User: The target is a GNAT family acetyltransferase from Actinoplanes.

Target sequence: MWRGEAAYMKQVEPEHEAGWVAAADRNLAGWIAGLERTLILEADGEPAGYAAWAVTDGRAVLTTIHVFAAFRRRGRGGALLQAYVNDARTFGHKALALAVLRGNPAETLYVRHGFEHTHDQGQYKHYALTLT

Starting minibinder: MKKFRIRRLKTKNPEELKKSLMELMSVLLRAQLPSLSKKILEEFIELFQEKIPKFFAKIEKDKNFKFSQ

Folding the sequences together gives this model.
């Protein structure tokens, strides 16, 4: 069973396959526009995970964070989350945000790194971190 | 104990940008492999490979486009 910063993604998003194909042009354009805000986790020279963030309403929003199942080890998800925080700080952002699906164990990781719950929207819990 | 590091994708010039986009595509496909049908994965690969050269040709004609780190 896959475990780590995100719950089993396929179980949560099975409908997204068709939506993903239909939105491919928009996704490609968005990924290209956000390449400089994409971080790669490497283990022994091999890609092991990634994170990406974007600016939305003046906030640095973590849009994706993932460590591949074969590379999940204690501390790697936290290192990648901290790298996003540091990257946003380097760009001068002090307001960071993310949303996590209710019941996702990655919530513990966000809380340990100082993120605080702000509100709920549907099945998502929203968290924020204000940097000093 | 395995070594690890975290790095940004390189976007300084068109060659680095293209390599970075292909690397991003690779990690996205790997993240979704357990959850995507083979047919959908093949369509995703083809779509990206088809669209990447067209996007770079468009960028090359738009002199206001900026590459950044």

Expert: All structures and outcomes here come from computer prediction rather than measurement, so real binding may differ.

User: The first step is R7E. The binder's Arg7, on its strand, makes a backbone hydrogen bond with target Ile40, packs against Ile40 and Glu42, and forms a salt bridge with Glu42. In which direction does the replacement push predicted binding?

Expert: Sharply downward. The model no longer places the binder with confidence. Glutamate probably turns the attraction to target Glu42 into repulsion. The starting design remains the current lead.

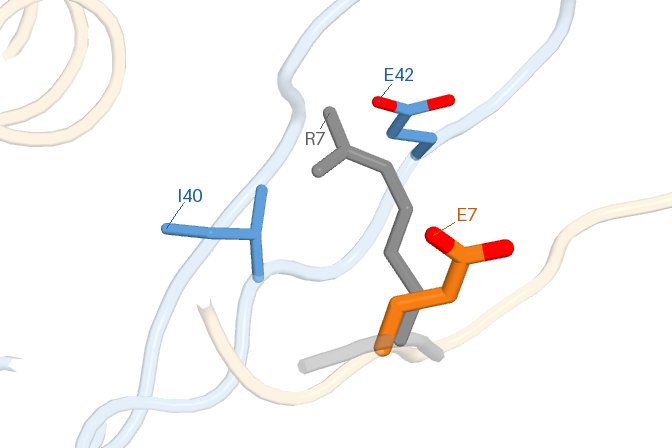
R7E beside target Ile40 and Glu42, with the old side chain gray, the new one orange and target residues blue. Here and below, any dashes link polar atoms that lie close in one sampled model; the description keeps to bonds found in a majority of the models.

User: On the binder's first helix, Arg30 hydrogen-bonds to the backbone of target Pro47 and rests on Phe68. On its second, Phe44 packs against target Trp20 and Trp31. Do R30W and F44W confer improved recognition?

Expert: No, predicted recognition worsens, so neither is kept. Trp30 only grazes target Phe68, and Trp44 keeps Trp20 but loses Trp31. Binder Ile40 also leaves target Trp20. The larger rings may fit poorly, though either could be responsible.

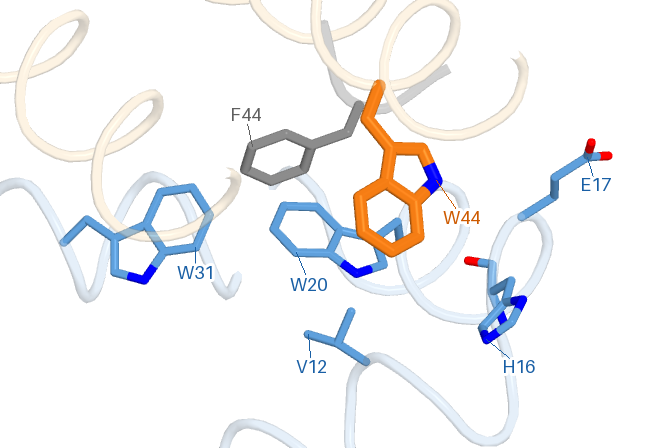
F44W with target Val12, His16, Glu17, Trp20 and Trp31.

User: Binder Arg5 meets target Glu42 through a backbone hydrogen bond, packing and a salt bridge, while Arg30 touches target Pro47 and Phe68. How does combining R5Q and R30L alter recognition?

Expert: Recognition worsens in the model, and the lead stands. Gln5 still hydrogen-bonds to target Glu42 but cannot form a salt bridge. Leu30 packs on Phe68 without bonding to Pro47, and binder Phe4 loses target Ala79. Weaker charge pairing may contribute, but the replacements cannot be separated.

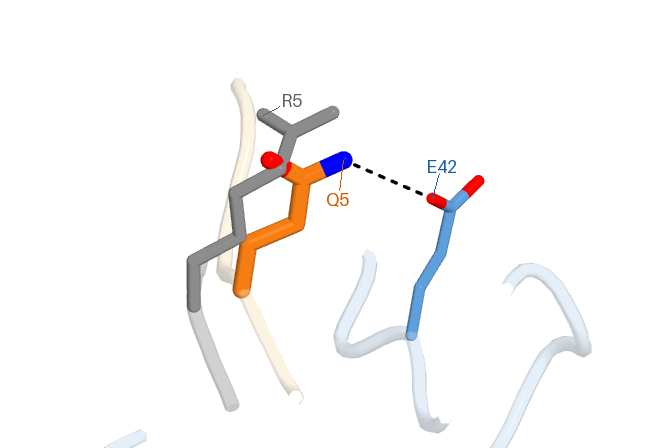
R5Q beside target Glu42.

User: Predict the direction in which R30A with S35E shifts affinity. Binder Arg30 has those same contacts, and Ser35, in a loop, has no steady partner.

Expert: Downward; affinity likely drops, and both are discarded. No reliable pose emerges. Alanine may be too short to cover target Phe68, or the added negative charge may be unwelcome near acidic target residues.

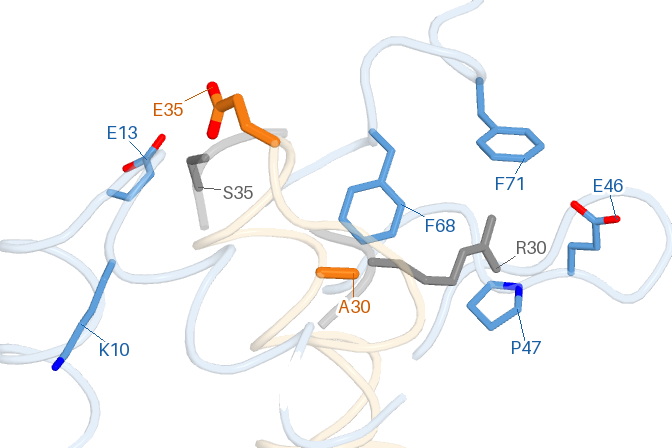
R30A and S35E with target Lys10, Glu13, Glu46, Pro47, Phe68 and Phe71.

User: Phe48, on the binder's second helix, packs against target Leu28 and Trp31. In which direction does F48I push binding?

Expert: Nowhere; predicted binding stays about put, and the lead keeps Phe48. Ile48 holds target Trp31 but loses Leu28. Binder Val27 and Ala31 pick up target Pro47 and Tyr50 respectively, while binder Ile40 leaves Trp20. A smaller hydrophobic side chain seems adequate here.

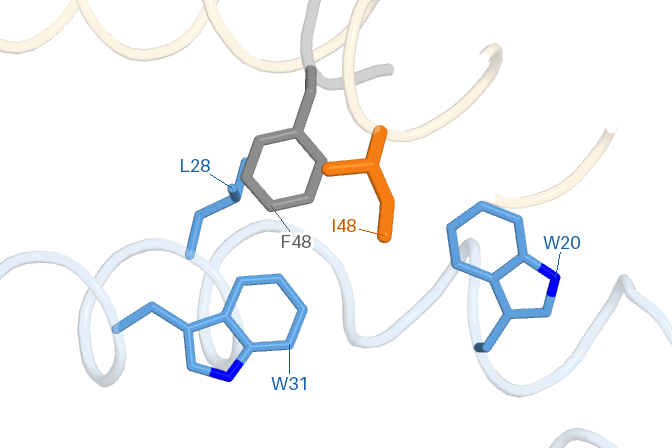
F48I with target Trp20, Leu28 and Trp31.

User: Neither Leu36 nor Gln69, both in binder loops, touches the target consistently. Do L36E and Q69N confer improved recognition?

Expert: No, modelled recognition worsens, and the pair is dropped. The new residues make no steady contact either, yet binder Leu24 and Leu28 both lose target Trp31. The effect looks indirect, perhaps through how the helices sit, and the contacts do not reveal which replacement causes it.

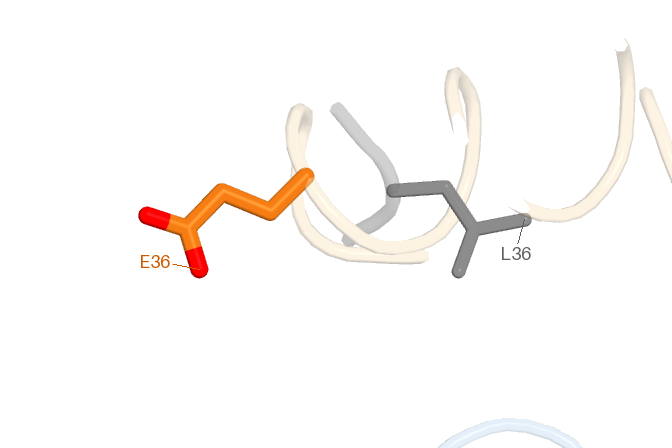
L36E, with the old binder overlaid on the new pose and no target residue near enough to draw.

User: Binder Val27 packs against target Tyr50 and Phe68, and Phe44 against target Trp20 and Trp31. How do V27T and F44T alter recognition?

Expert: Predicted recognition worsens, so the lead is unchanged. The complex has no dependable pose. Both replacements put a hydroxyl against aromatic surface, and F44T also removes a large ring. Lost hydrophobic packing is a plausible cause, at either site or both.

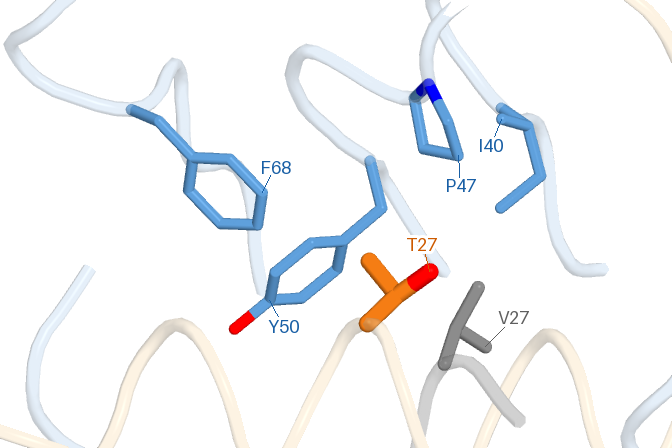
V27T with target Ile40, Pro47, Tyr50 and Phe68.

User: Glu43, on the binder's second helix, just brushes target Val21. Predict the direction in which E43D shifts affinity.

Expert: Neither direction; affinity is likely about unchanged, and Glu43 stays. Asp43 lies against target Trp20, which binder Ile40 loses, while binder Ile6 gains target Leu39 and Ala31 gains Phe68. Shortening a peripheral side chain while keeping its charge appears to matter little.

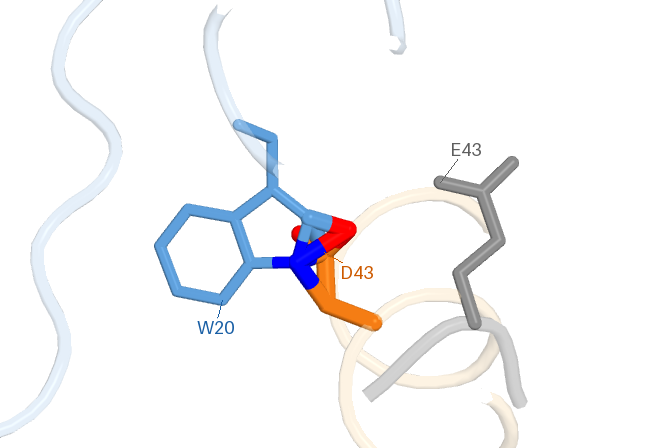
E43D beside target Trp20, with the old binder overlaid on the new pose.

User: Binder Arg7 lies against target Ile40 and forms a salt bridge with Glu42. In which direction does R7A push binding?

Expert: Steeply downward in the prediction, so Arg7 is retained. Again the binder cannot be placed confidently. Alanine brings no negative charge, so repulsion alone is unlikely to explain what position 7 needs. The long, positive side chain itself seems important.

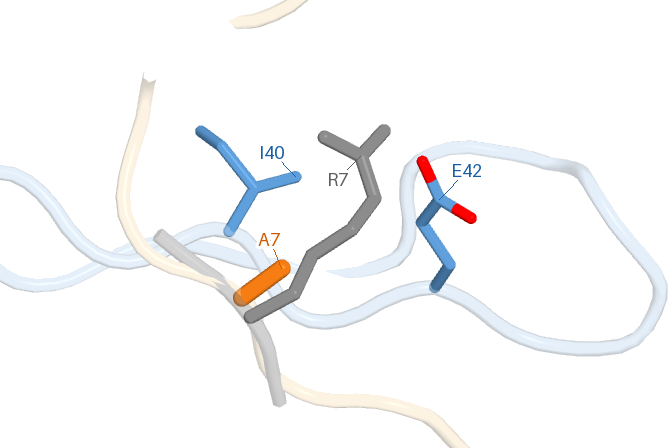
R7A beside target Ile40 and Glu42.

User: Lys51, on the binder's second helix, forms a salt bridge with target Asp25. Does K51L confer improved recognition?

Expert: No; predicted recognition is essentially unaffected, and Lys51 stays. Leu51 makes only glancing contact with target Ala24 and Leu28. The pose shifts, bringing binder Ala31 onto target Tyr50, Phe48 onto Trp20 and Phe55 onto Asp25, while binder Ile40 leaves Trp20. The salt bridge seems dispensable, perhaps because new packing compensates.

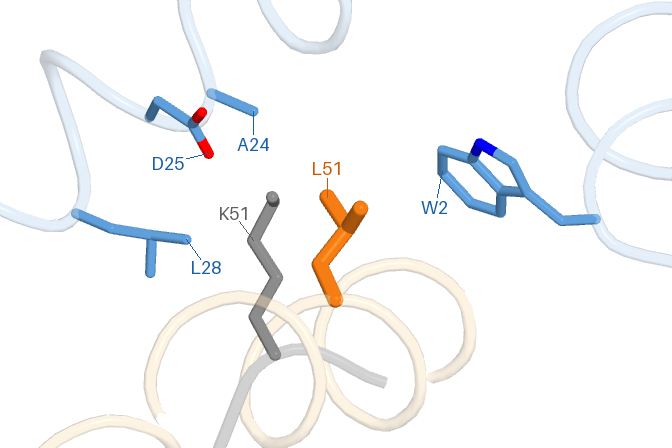
K51L with target Trp2, Ala24, Asp25 and Leu28.

User: Binder Arg30 bonds to the backbone of target Pro47 and rests on Phe68. How does R30M alter recognition?

Expert: Recognition improves in the model, making this the current lead. Met30 gives up the hydrogen bond but keeps target Phe68, which binder Ala31 now touches too, and binder Ile40 reaches target Val12. A flexible, uncharged chain may suit this nonpolar patch. Tryptophan, leucine and alanine each came with another replacement, so they do not show that only methionine fits.

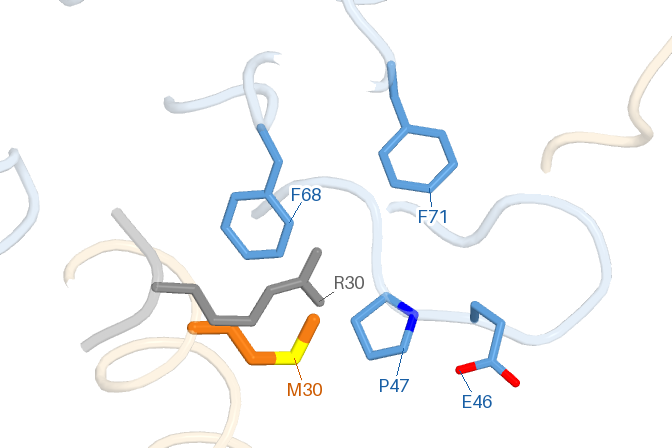
R30M with target Glu46, Pro47, Phe68 and Phe71.

User: In the current lead, Phe4 on the strand packs against target Leu41, Ala43 and Arg76, and Ser35 grazes target Gln11. Predict the direction in which F4M with S35G shifts affinity.

Expert: Downward; affinity likely drops, and neither is adopted. Met4 touches target Leu41 and Ala79, and Gly35 has no steady partner. The pose shifts: the binder's first helix trades contacts, and Ser37 and Lys39 both lose target Glu17. The missing ring could loosen the strand, or glycine could loosen the loop.

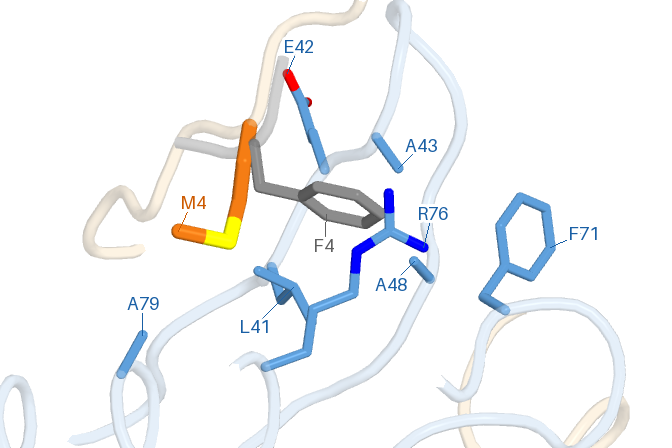
F4M with target Leu41, Glu42, Ala43, Ala48, Phe71, Arg76 and Ala79.

User: At either end of the binder's strand, Lys2 brushes target Asp44 and Arg76, and Thr11 packs against target Leu35 and Glu36. In which direction do K2Y and T11A push binding?

Expert: Upward, by prediction, and both join Met30 in the current lead. Tyr2 packs on target Ala43, Phe71 and Arg74. Ala11 keeps threonine's partners and adds a backbone hydrogen bond to Glu36. Binder Phe4 gains target Arg74 and Ile6 gains Leu39, though some packing elsewhere is lost. The ring may cover more surface, and alanine may let the loop settle closer, but neither can be credited alone.

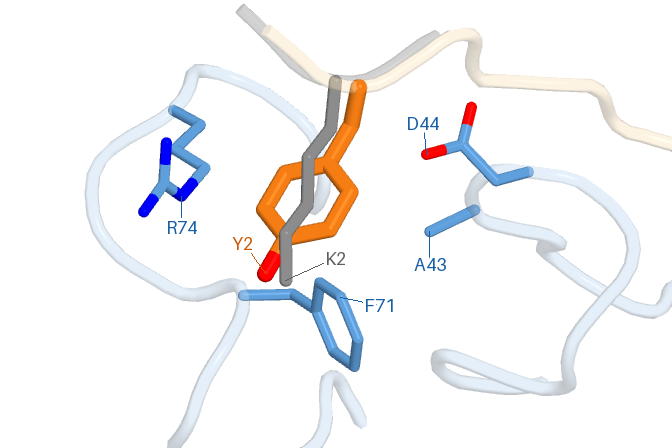
K2Y with target Ala43, Asp44, Phe71 and Arg74.

User: Arg8, on the binder's strand, packs against target Glu36, Leu39 and Phe91 and forms a salt bridge with Asp87. Does R8H confer improved recognition?

Expert: No, computed recognition worsens, so Arg8 stays. His8 touches target Leu39 and hydrogen-bonds to Asp87, but the salt bridge and the packing on Glu36 and Phe91 disappear, as does binder Ala11's bond to Glu36. Shorter and mostly neutral, histidine probably lacks the reach and charge for this site.

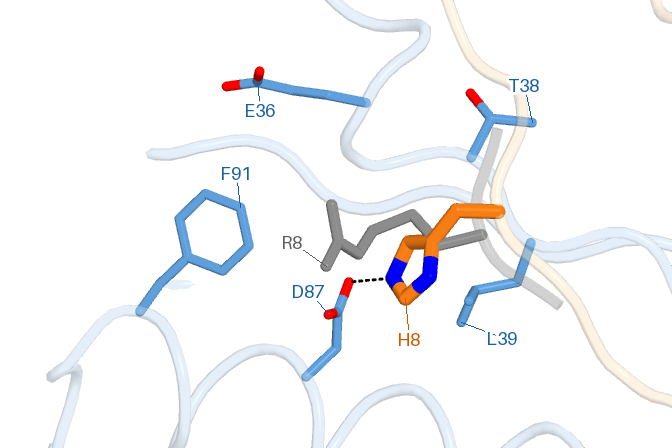
R8H with target Glu36, Thr38, Leu39, Asp87 and Phe91.

User: Binder Arg7 still has its backbone bond to target Ile40 and its salt bridge to Glu42. The binder's own Ile40 now has no steady contact. How do R7K and I40E alter recognition?

Expert: Predicted recognition is about unchanged, and the lead stands. Lys7 preserves both interactions and packs on target Ile40 and Glu42, while binder Glu40 only skims target Glu17. Together with the glutamate and alanine results, this suggests position 7 needs length and positive charge, which lysine also supplies.

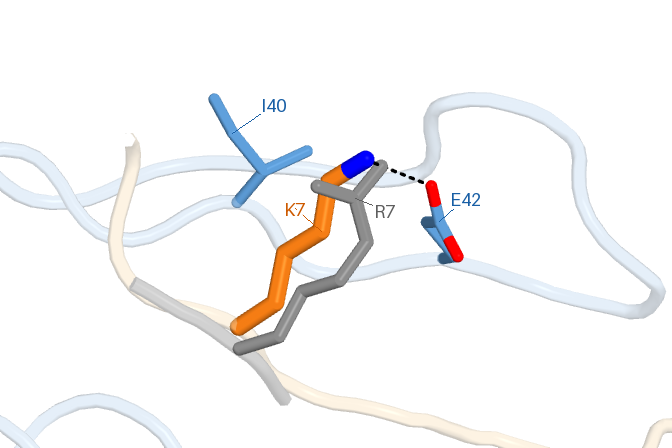
R7K beside target Ile40 and Glu42.

User: Ser68, in the binder's tail, has no steady contact with the target. Predict the direction in which S68P shifts affinity.

Expert: Upward; affinity likely rises, and Pro68 enters the current lead. It packs against target Ala33, although binder Leu47 loses target Trp31. Proline may stiffen the tail while offering a small nonpolar surface to the alanine.

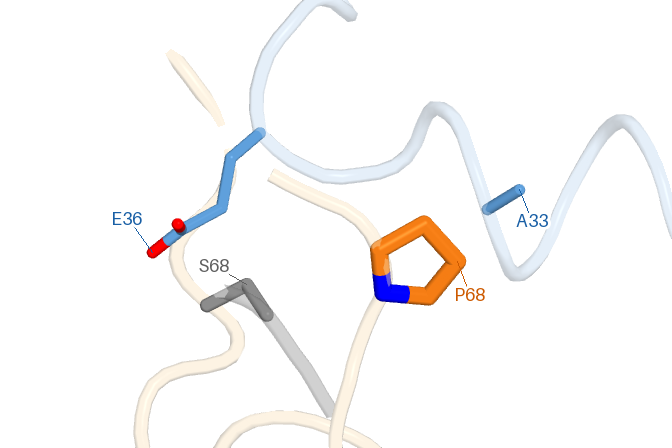
S68P with target Ala33 and Glu36.

User: Binder Ala11 packs against target Leu35 and Glu36, with a backbone hydrogen bond to Glu36. In which direction does A11R push binding?

Expert: Downward in the model, so Ala11 is kept. Arg11 packs on target Ile32 and Glu36 and bonds to the Ile32 backbone, but loses Leu35 and the bond to Glu36. The pose shifts, and binder Ser37 and Glu43 lose target Glu17 and Trp20 respectively. Arginine may be too bulky where alanine and threonine both fit.

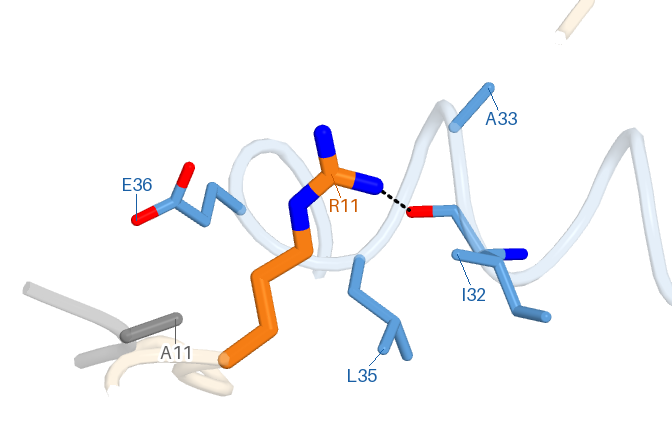
A11R with target Ile32, Ala33, Leu35 and Glu36.

User: On the binder's first helix, Leu21 packs against target Ile32, and Glu23 sits near the like-charged target Glu42. Do L21I and E23I confer improved recognition?

Expert: No, predicted recognition worsens greatly, and both are discarded. Ile21 keeps target Ile32 and Ile23 packs on target Ile40, but binder Arg8 loses Leu39, Met30 loses Pro47 and Ser37 loses Glu17. These changes hardly explain so large a fall. Beta-branched residues may strain the helix, outweighing any relief of charge repulsion.

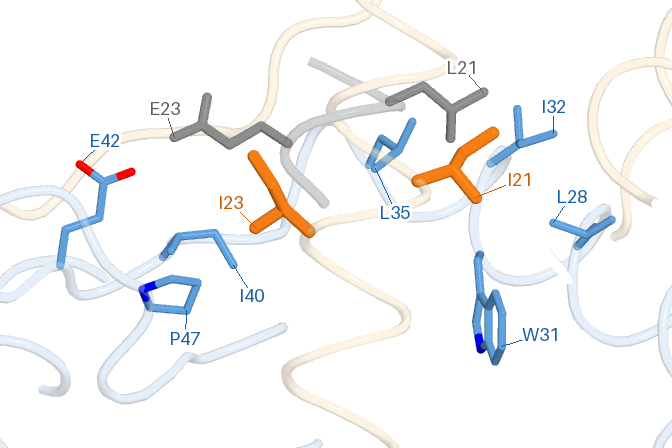
L21I and E23I with target Leu28, Trp31, Ile32, Leu35, Ile40, Glu42 and Pro47.

User: Which design comes out best overall?

Expert: The one carrying K2Y, T11A, R30M and S68P. It is predicted to bind far better than the start, with a confidently modelled interface.

Final sequence: MYKFRIRRLKAKNPEELKKSLMELMSVLLMAQLPSLSKKILEEFIELFQEKIPKFFAKIEKDKNFKFPQ

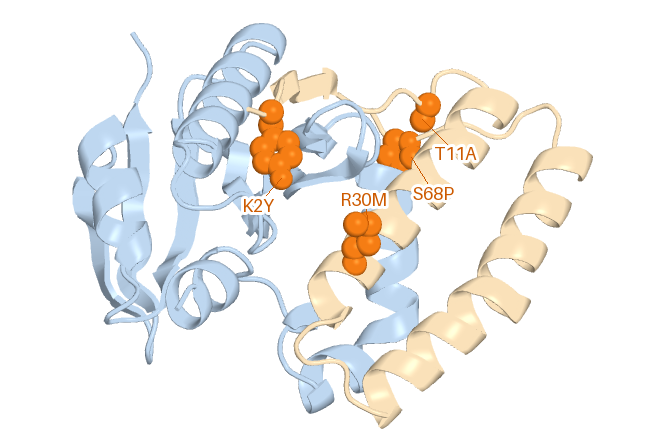
The whole final complex, with the target pale blue, the binder pale orange and side chains that differ from the start as orange spheres.

User: What does this target want from a binder?

Expert: The predictions favor a strand that pairs its backbone with the target's from Thr38 to Asp44. Binder position 7 needs a long, positive side chain for target Glu42, and position 8 favors arginine for Asp87. Phe4 and Ile6 supply hydrophobic packing around target Leu41. Tyrosine at 2 and alanine at 11 are favored as a pair.

On the helices, the modelled interface rests on nonpolar residues: binder Leu24 and Leu28 against target Trp31, Val27 against Tyr50 and Phe68, and Phe44 against Trp20. Methionine is favored at 30, by target Pro47 and Phe68, and proline at 68, by Ala33. Positions 43, 48 and 51 tolerate the replacements tried.

The predictions argue against glutamate or alanine at 7, histidine at 8 and arginine at 11. With less certainty about which member of each pair is responsible, they also argue against threonines at 27 and 44 and isoleucines at 21 and 23.